Q: The target is excisionase from Neisseriales: MKIKTLGNYNLEALEGWLPITDFCNHMPFDEKNVRYFRKSGKWLDGVVTKNFCKSIWVNVWEVLIWLNKEGLTK

The starting minibinder is: SDAEFDREFNALKARADALVDRHLAEGDENLDEIYDEAADIMKEILDLYMEQGAANRAKMRRTFARSPKLNIFFALFVKGLKKAMAENQ

The two are predicted to dock like this:
């Protein structure tokens, strides 16, 4: 089994933020999902998503918190 | 208190580490049980995380980033999450 870890992205310095492409490679969301959740207000800009360096960045830990609140993690 | 946080997080980390050890020993046998346990542990980790201020949250994130076993644990959790989401589509 080949496991790609989050540690490779220096998440300590980034506080859980990943550019959208890397986020979608590690988490079960595609870019359409991310854009939809952002536009619908489910993922608050500045909290779960942000614009940085001309790209959307997504915070892995804030997404996990959102999933926990929505009951999608059993 | 910080001492209570350390005890609770270390206990959850120990459970996650033990789950990883179990997975490495058993391979793909009993994956559904591994995924269910990973989800249970991750829920408790997130419940703890939501209770913490910025400093303890940062400590938890650092521990995940720096611990090889917790990185494997997180990957196991994500695999189980992907399976569960596919089954609910």

A: None of these binders has been made or tested, so every structure and binding effect described is a prediction.

Q: The first trial changes the binder's arginine 61 to leucine. The arginine rests against the target's Glu15 and Trp61. What happens?

A: Computed binding goes down sharply, and the binder can no longer be placed reliably on the target. Leucine is shorter, branched and without a polar tip, so it may be a poor match for a spot bordered by both an aromatic ring and an acid. The starting design remains the baseline, the best design so far.

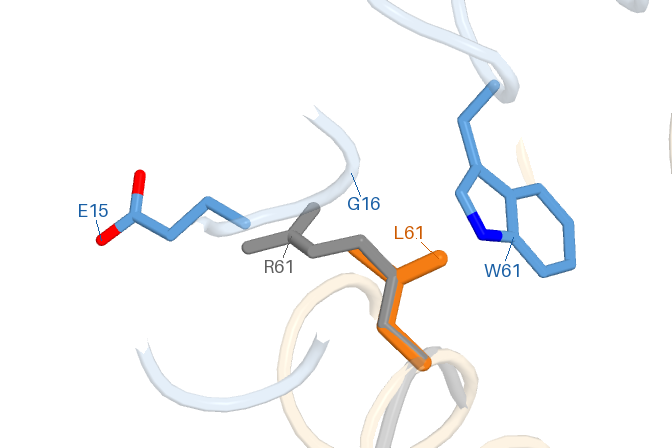
Arginine 61 to leucine, laid onto the earlier pose near the target's Glu15 and Trp61, with the old side chain gray, the new one orange and target residues blue. Throughout, dashed lines are the polar contacts of just the one model drawn; a bond that most other predictions lack is treated as absent in the text.

Q: In the binder's second helix, Met50 lies against the target's Ile65. What does methionine 50 to aspartate do?

A: Predicted binding is stronger, and this becomes the baseline. Asp50 still touches Ile65 and forms a salt bridge with the target's Lys69. Elsewhere, the binder's Leu46 gains contact with Ile65, while its Phe74 loses the target's Met27. The charge pair is the likely source of the gain, since methionine offers a neighboring lysine no such attraction.

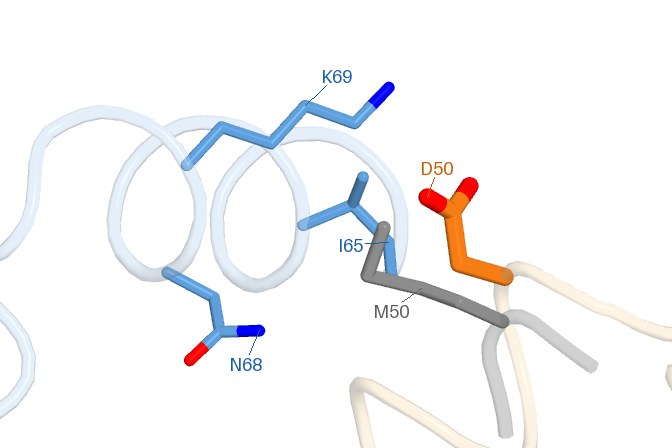
Methionine 50 to aspartate, with the target's Ile65, Asn68 and Lys69.

Q: What about asparagine 30 to histidine, in a binder loop that has no lasting contact with the target?

A: Computed binding is essentially unchanged. The histidine makes no stable contact either, which probably explains why the swap matters so little. Asn30 stays.

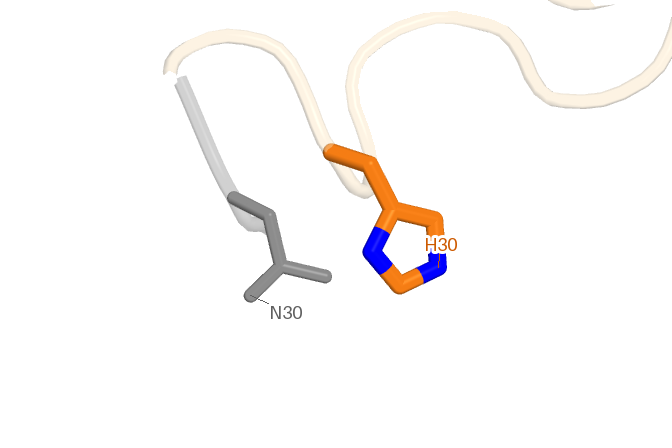
Asparagine 30 to histidine, with no target residue near enough to draw.

Q: Asn71, in the binder's fourth helix, just grazes the target's Leu6 and Tyr9. How does asparagine 71 to glutamine fare?

A: Predicted binding holds level, and the mutation is not kept. The longer amide brushes the target's Leu6, Gly7, Asn8, Leu11 and Leu14, but such glancing contacts seem too light to add anything.

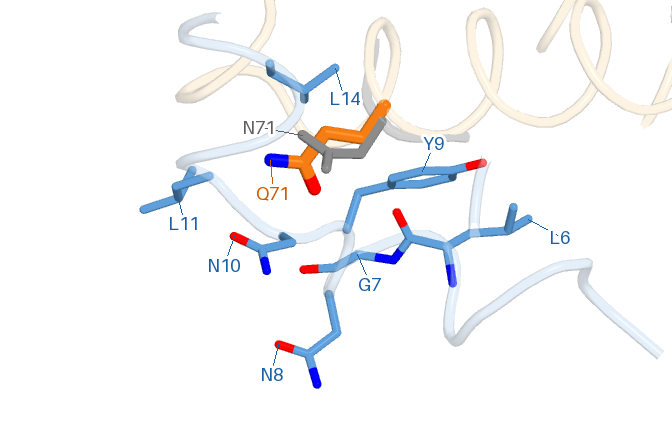
Asparagine 71 to glutamine, with the target's Leu6 through Leu11 and Leu14.

Q: The binder's Arg61 still sits against the target's Glu15 and Trp61. What comes of arginine 61 to glutamate?

A: Computed binding stays about the same, so the baseline keeps its arginine. Glu61 retains the contact with the target's Trp61 and gives up the one with Glu15. Reversing the charge is tolerated, which suggests that a positive charge is not essential. What the two residues share is a flexible stem that can lie along the ring and a polar end that can face water.

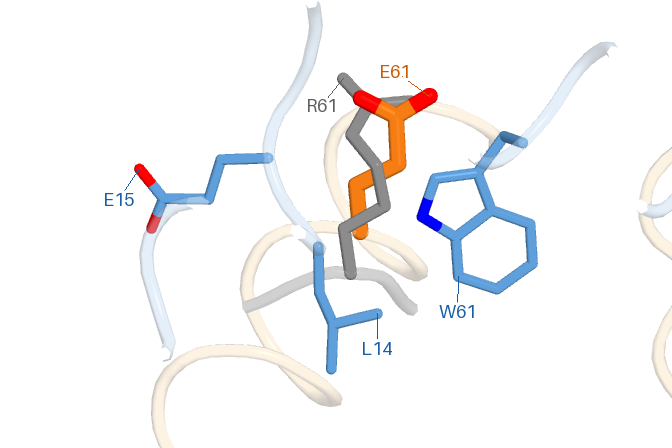
Arginine 61 to glutamate, with the target's Leu14, Glu15 and Trp61.

Q: And arginine 61 to histidine, starting from those same contacts with the target's Glu15 and Trp61?

A: Predicted binding is weaker, and the mutation is dropped. His61 touches both target residues, and the binder's Arg57 gains a salt bridge with the target's Glu62, but the binder's Leu46 loses the target's Ile65. A compact, rigid ring may fit less well than a flexible chain and disturb the packing nearby.

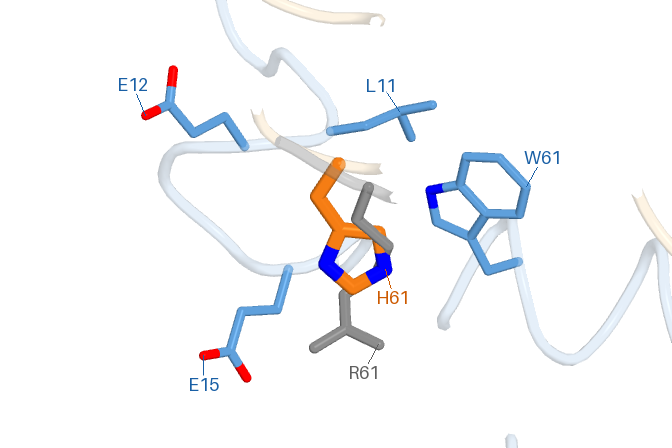
Arginine 61 to histidine, with the target's Leu11, Glu12, Glu15 and Trp61.

Q: In the baseline, Phe74 of the binder's fourth helix contacts the target's Tyr9 and Leu64. What follows from phenylalanine 74 to methionine?

A: Computed binding goes up, and Met74 joins Asp50 in the baseline. The binder shifts on the target: Met74 keeps Leu64 but not Tyr9, and the binder's Leu81 now reaches the target's Thr73. Methionine is hydrophobic but more pliable than phenylalanine, which may let the helix settle into a better position.

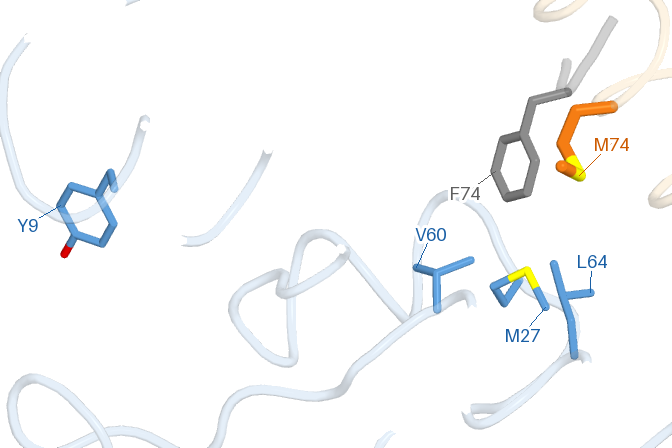
Phenylalanine 74 to methionine, with the target's Tyr9, Met27, Val60 and Leu64.

Q: In this shifted pose, the binder's Asn71 only skims the target's Met1. What does asparagine 71 to glutamine do here?

A: Again there is no real change in predicted binding, and Asn71 stays. Gln71 makes a faint contact with the target's Leu6. In both poses, this position appears too peripheral for the extra length to count.

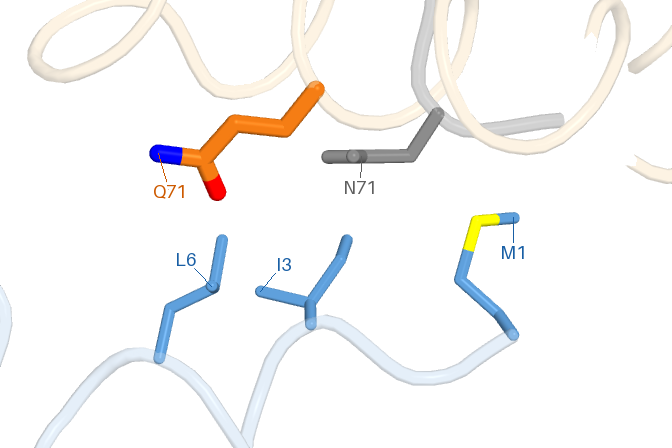
Asparagine 71 to glutamine, with the target's Met1, Ile3 and Leu6.

Q: Ala25, in the binder's first helix, makes no consistent contact with the target. What is the effect of alanine 25 to lysine?

A: Predicted binding is stronger, so Lys25 is carried into the baseline. The lysine has no consistent target contact either, although the binder's Arg62 gains one with the target's Leu14. The effect is presumably indirect, and the contacts do not show how it arises.

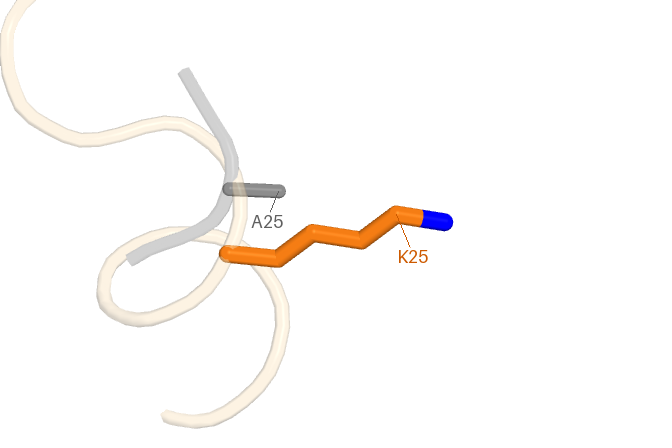
Alanine 25 to lysine, with no target residue within drawing range.

Q: The binder's Lys82, in the fourth helix, leans on the target's Pro28. How about lysine 82 to glutamine?

A: Computed binding hardly moves, and the lysine is retained. Gln82 leans on Pro28 too. That contact probably relies on the carbon stem both residues have, with little role for the charge.

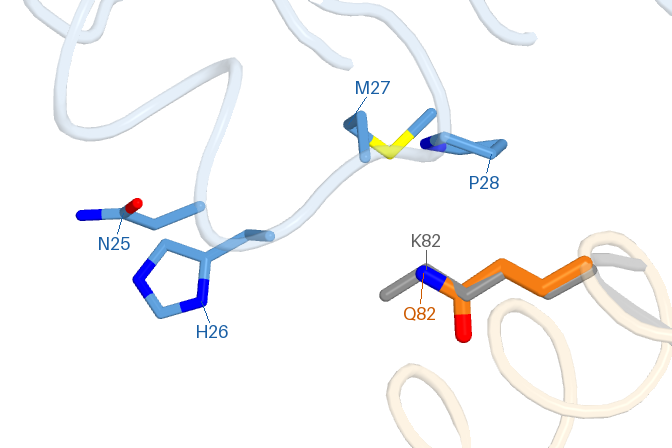
Lysine 82 to glutamine, with the target's Asn25, His26, Met27 and Pro28.

Q: The binder's Arg61 now lies against the target's Trp61 and Glu15, forming a salt bridge with Glu15 and a hydrogen bond to its backbone. What happens with arginine 61 to methionine?

A: Computed binding goes down, and the baseline stands. Met61 touches both target residues but makes neither polar interaction. The binder's Arg62 gains a backbone-to-backbone hydrogen bond with the target's Leu14, while the binder's Phe77 loses the target's Thr73. A flexible stem alone seems insufficient. Since glutamate is tolerated in the earlier trial, the missing feature may be a polar end of either charge.

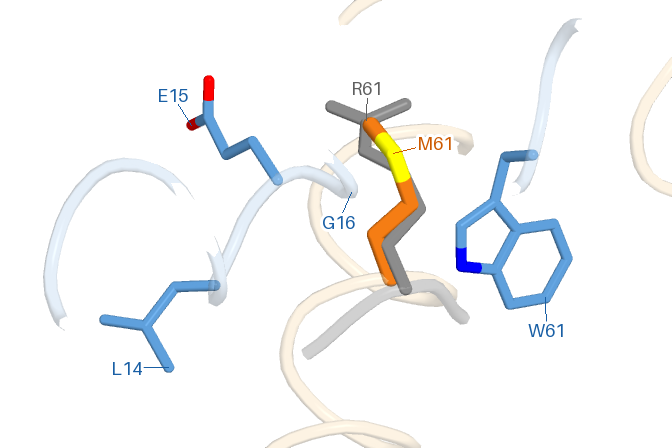
Arginine 61 to methionine, with the target's Leu14, Glu15, Gly16 and Trp61.

Q: Take that same binder arginine, bonded to the target's Glu15 and lying along its Trp61. What does arginine 61 to aspartate give?

A: Predicted binding is much weaker, with no dependable bound arrangement, and Arg61 stays. Aspartate is only one carbon shorter than glutamate, but that may leave too little stem to cover the tryptophan and hold the negative charge near the target's Glu15. The two acids are tried on different baselines, so the comparison is only suggestive.

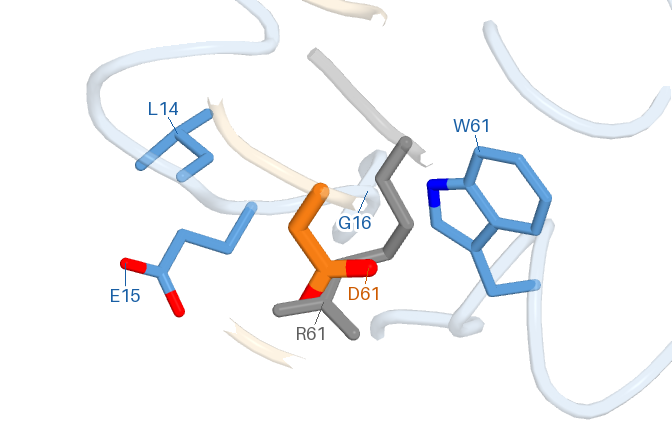
Arginine 61 to aspartate, with the target's Leu14, Glu15, Gly16 and Trp61.

Q: Ala58, in the binder's third helix, lightly brushes the target's Glu15. What about alanine 58 to valine?

A: It leaves computed binding about where it is and is not adopted. Val58 is also in only marginal contact with Glu15. There seems to be room for the larger side chain, but little for it to grip.

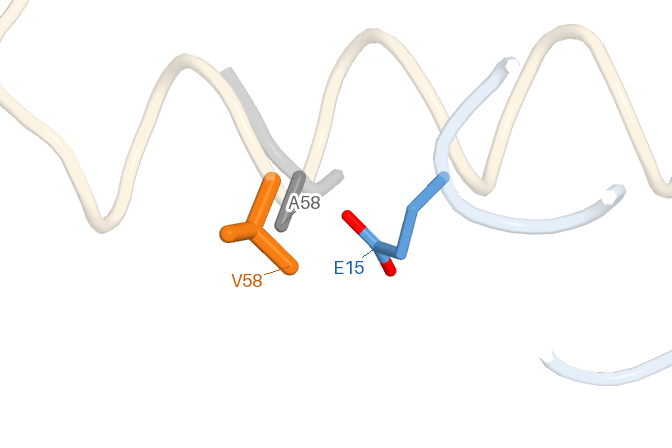
Alanine 58 to valine, with the target's Glu15.

Q: In the fourth helix, the binder's Leu81 sits against the target's Pro28 and Thr73. How does leucine 81 to phenylalanine turn out?

A: Predicted binding is weaker, so leucine remains. Phe81 keeps Pro28 but trades Thr73 for the target's Leu67, and the binder's Met74 loses the target's Leu64. The bulkier ring may prop the helix away from its earlier fit, costing a contact two turns back.

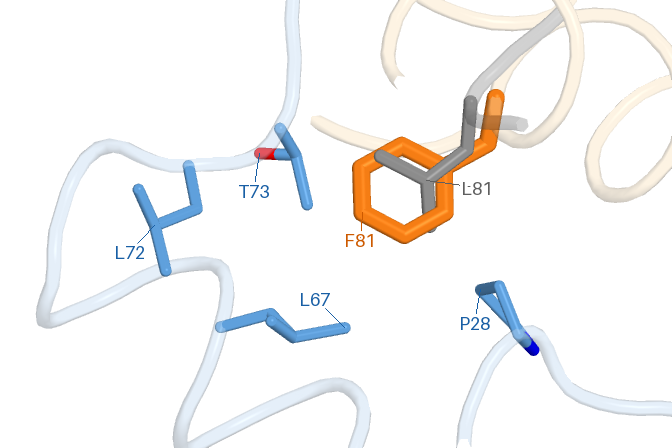
Leucine 81 to phenylalanine, with the target's Pro28, Leu67, Leu72 and Thr73.

Q: The binder's Met74 contacts the target's Leu64. What does methionine 74 to phenylalanine, restoring the starting residue, do to the current baseline?

A: Computed binding goes down, and Met74 is kept. The ring touches more of the target, namely Met27, Val60 and Leu64, yet the binder's Arg62 loses the target's Leu14. The predictions thus prefer methionine in both directions of the swap, suggesting that how the whole binder sits matters more than how much one side chain touches.

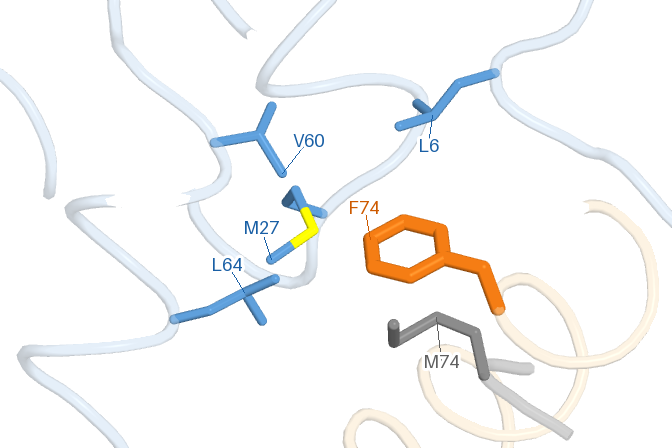
Methionine 74 to phenylalanine, with the target's Leu6, Met27, Val60 and Leu64.

Q: Arg62, in the binder's third helix, rests on the target's Leu14 and forms a salt bridge with its Glu15. What is the result of arginine 62 to tyrosine?

A: Predicted binding is much the same, and the baseline keeps Arg62. Tyr62 lies against both target residues and hydrogen-bonds to Glu15, while the binder's Ala65 loses Leu14. Tyrosine plausibly does a similar job by other means, with a ring for the leucine and a hydroxyl for the acid.

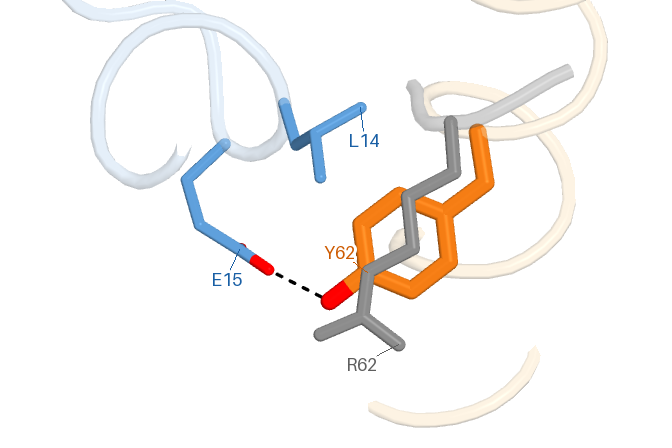
Arginine 62 to tyrosine, with the target's Leu14 and Glu15.

Q: In the same helix, the binder's Met60 only just reaches the target's Trp61. How does methionine 60 to phenylalanine do?

A: Computed binding goes down, and the mutation is set aside. Phe60 makes fuller contact with the target's Trp61, the binder's Met74 also reaches that ring, and the binder's Asp50, by now clear of the target's Ile65, touches it again. These added contacts do not explain the loss, though the larger side chain might strain the binder's own packing.

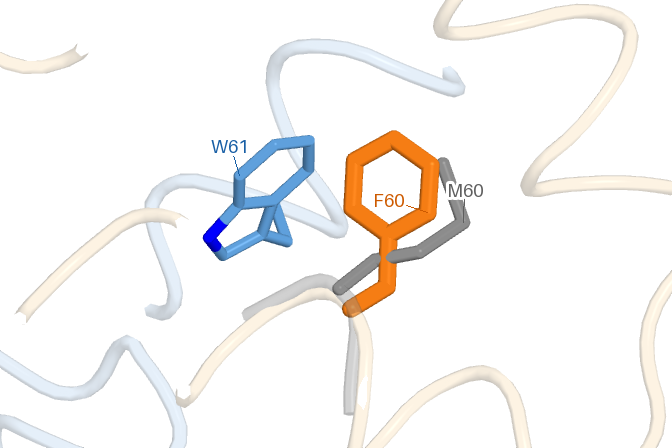
Methionine 60 to phenylalanine, with the target's Trp61.

Q: Leu46, in the binder's second helix, nestles among the target's Trp61, Leu64, Ile65 and Asn68. What happens with leucine 46 to glutamine?

A: Predicted binding is far weaker, and no trustworthy pose emerges. Leucine covers a largely hydrophobic face of this target helix. Burying an amide there would probably mean stripping away its water without enough hydrogen bonds in return. Leu46 stays.

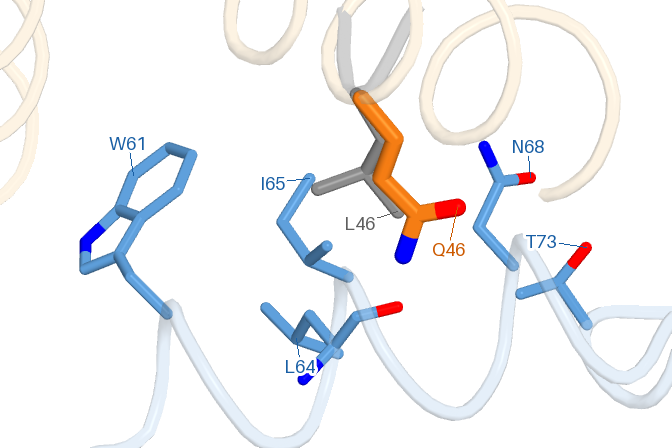
Leucine 46 to glutamine, laid onto the earlier pose, with the target's Trp61, Leu64, Ile65, Asn68 and Thr73.

Q: The binder's Phe77, in the fourth helix, presses against the target's Leu64 and Thr73. What about phenylalanine 77 to leucine?

A: Computed binding goes down, so Phe77 is retained. Leu77 only grazes Leu64, the binder's Met74 loses that same residue, and the binder's Leu81 loses the target's Pro28. The smaller side chain apparently cannot span the gap, and the neighboring contacts loosen with it.

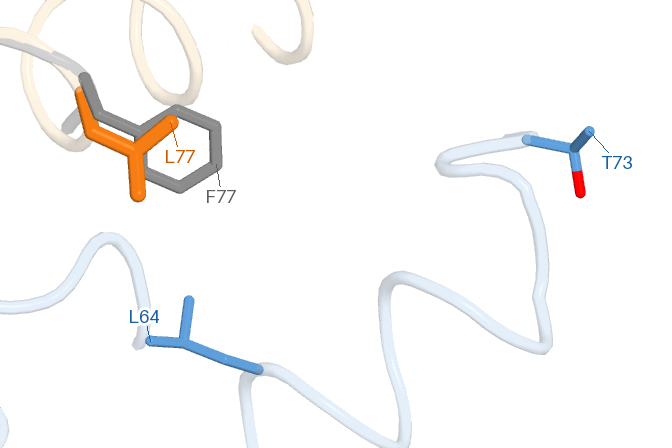
Phenylalanine 77 to leucine, with the target's Leu64 and Thr73.

Q: Which design is the best overall?

A: It is the baseline carrying methionine 50 to aspartate, phenylalanine 74 to methionine and alanine 25 to lysine. Its predicted binding is much stronger than the starting design's, and its interface is modelled with confidence. Its sequence is: SDAEFDREFNALKARADALVDRHLKEGDENLDEIYDEAADIMKEILDLYDEQGAANRAKMRRTFARSPKLNIFMALFVKGLKKAMAENQ

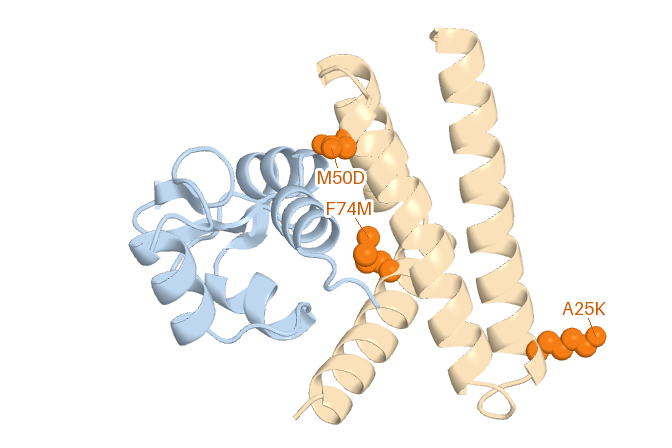
The final complex, with the target pale blue, the binder pale orange and the side chains that differ from the start shown as orange spheres.

Q: What does this target want from a binder?

A: The predictions favor hydrophobic cover for the target's Trp61, Leu64 and Ile65, with polar partners around the edge. The binder's Leu46 is central, flanked by Ile45, Tyr49 and Phe64, which touch the tryptophan but are never varied. At the rim, the binder's Asp47 hydrogen-bonds to the target's Asn68, and an aspartate at binder position 50 is favored for the target's Lys69.

Binder position 61 appears to need a long, flexible side chain with a polar end: arginine serves, as does glutamate on an earlier baseline. Position 62 accepts arginine or tyrosine against the target's Leu14 and Glu15. Along the binder's fourth helix, the predictions favor pliable methionine at 74, a full aromatic ring at 77 and leucine at 81, together covering the target's Leu64, Thr73 and Pro28. Lysine at binder position 25 is also favored, for reasons the contacts leave unclear.

In the binder, the predictions argue against a polar residue such as glutamine at 46, short, rigid or nonpolar side chains at 61, a smaller one at 77, and phenylalanine at 60, 74 or 81, even where the ring adds contacts.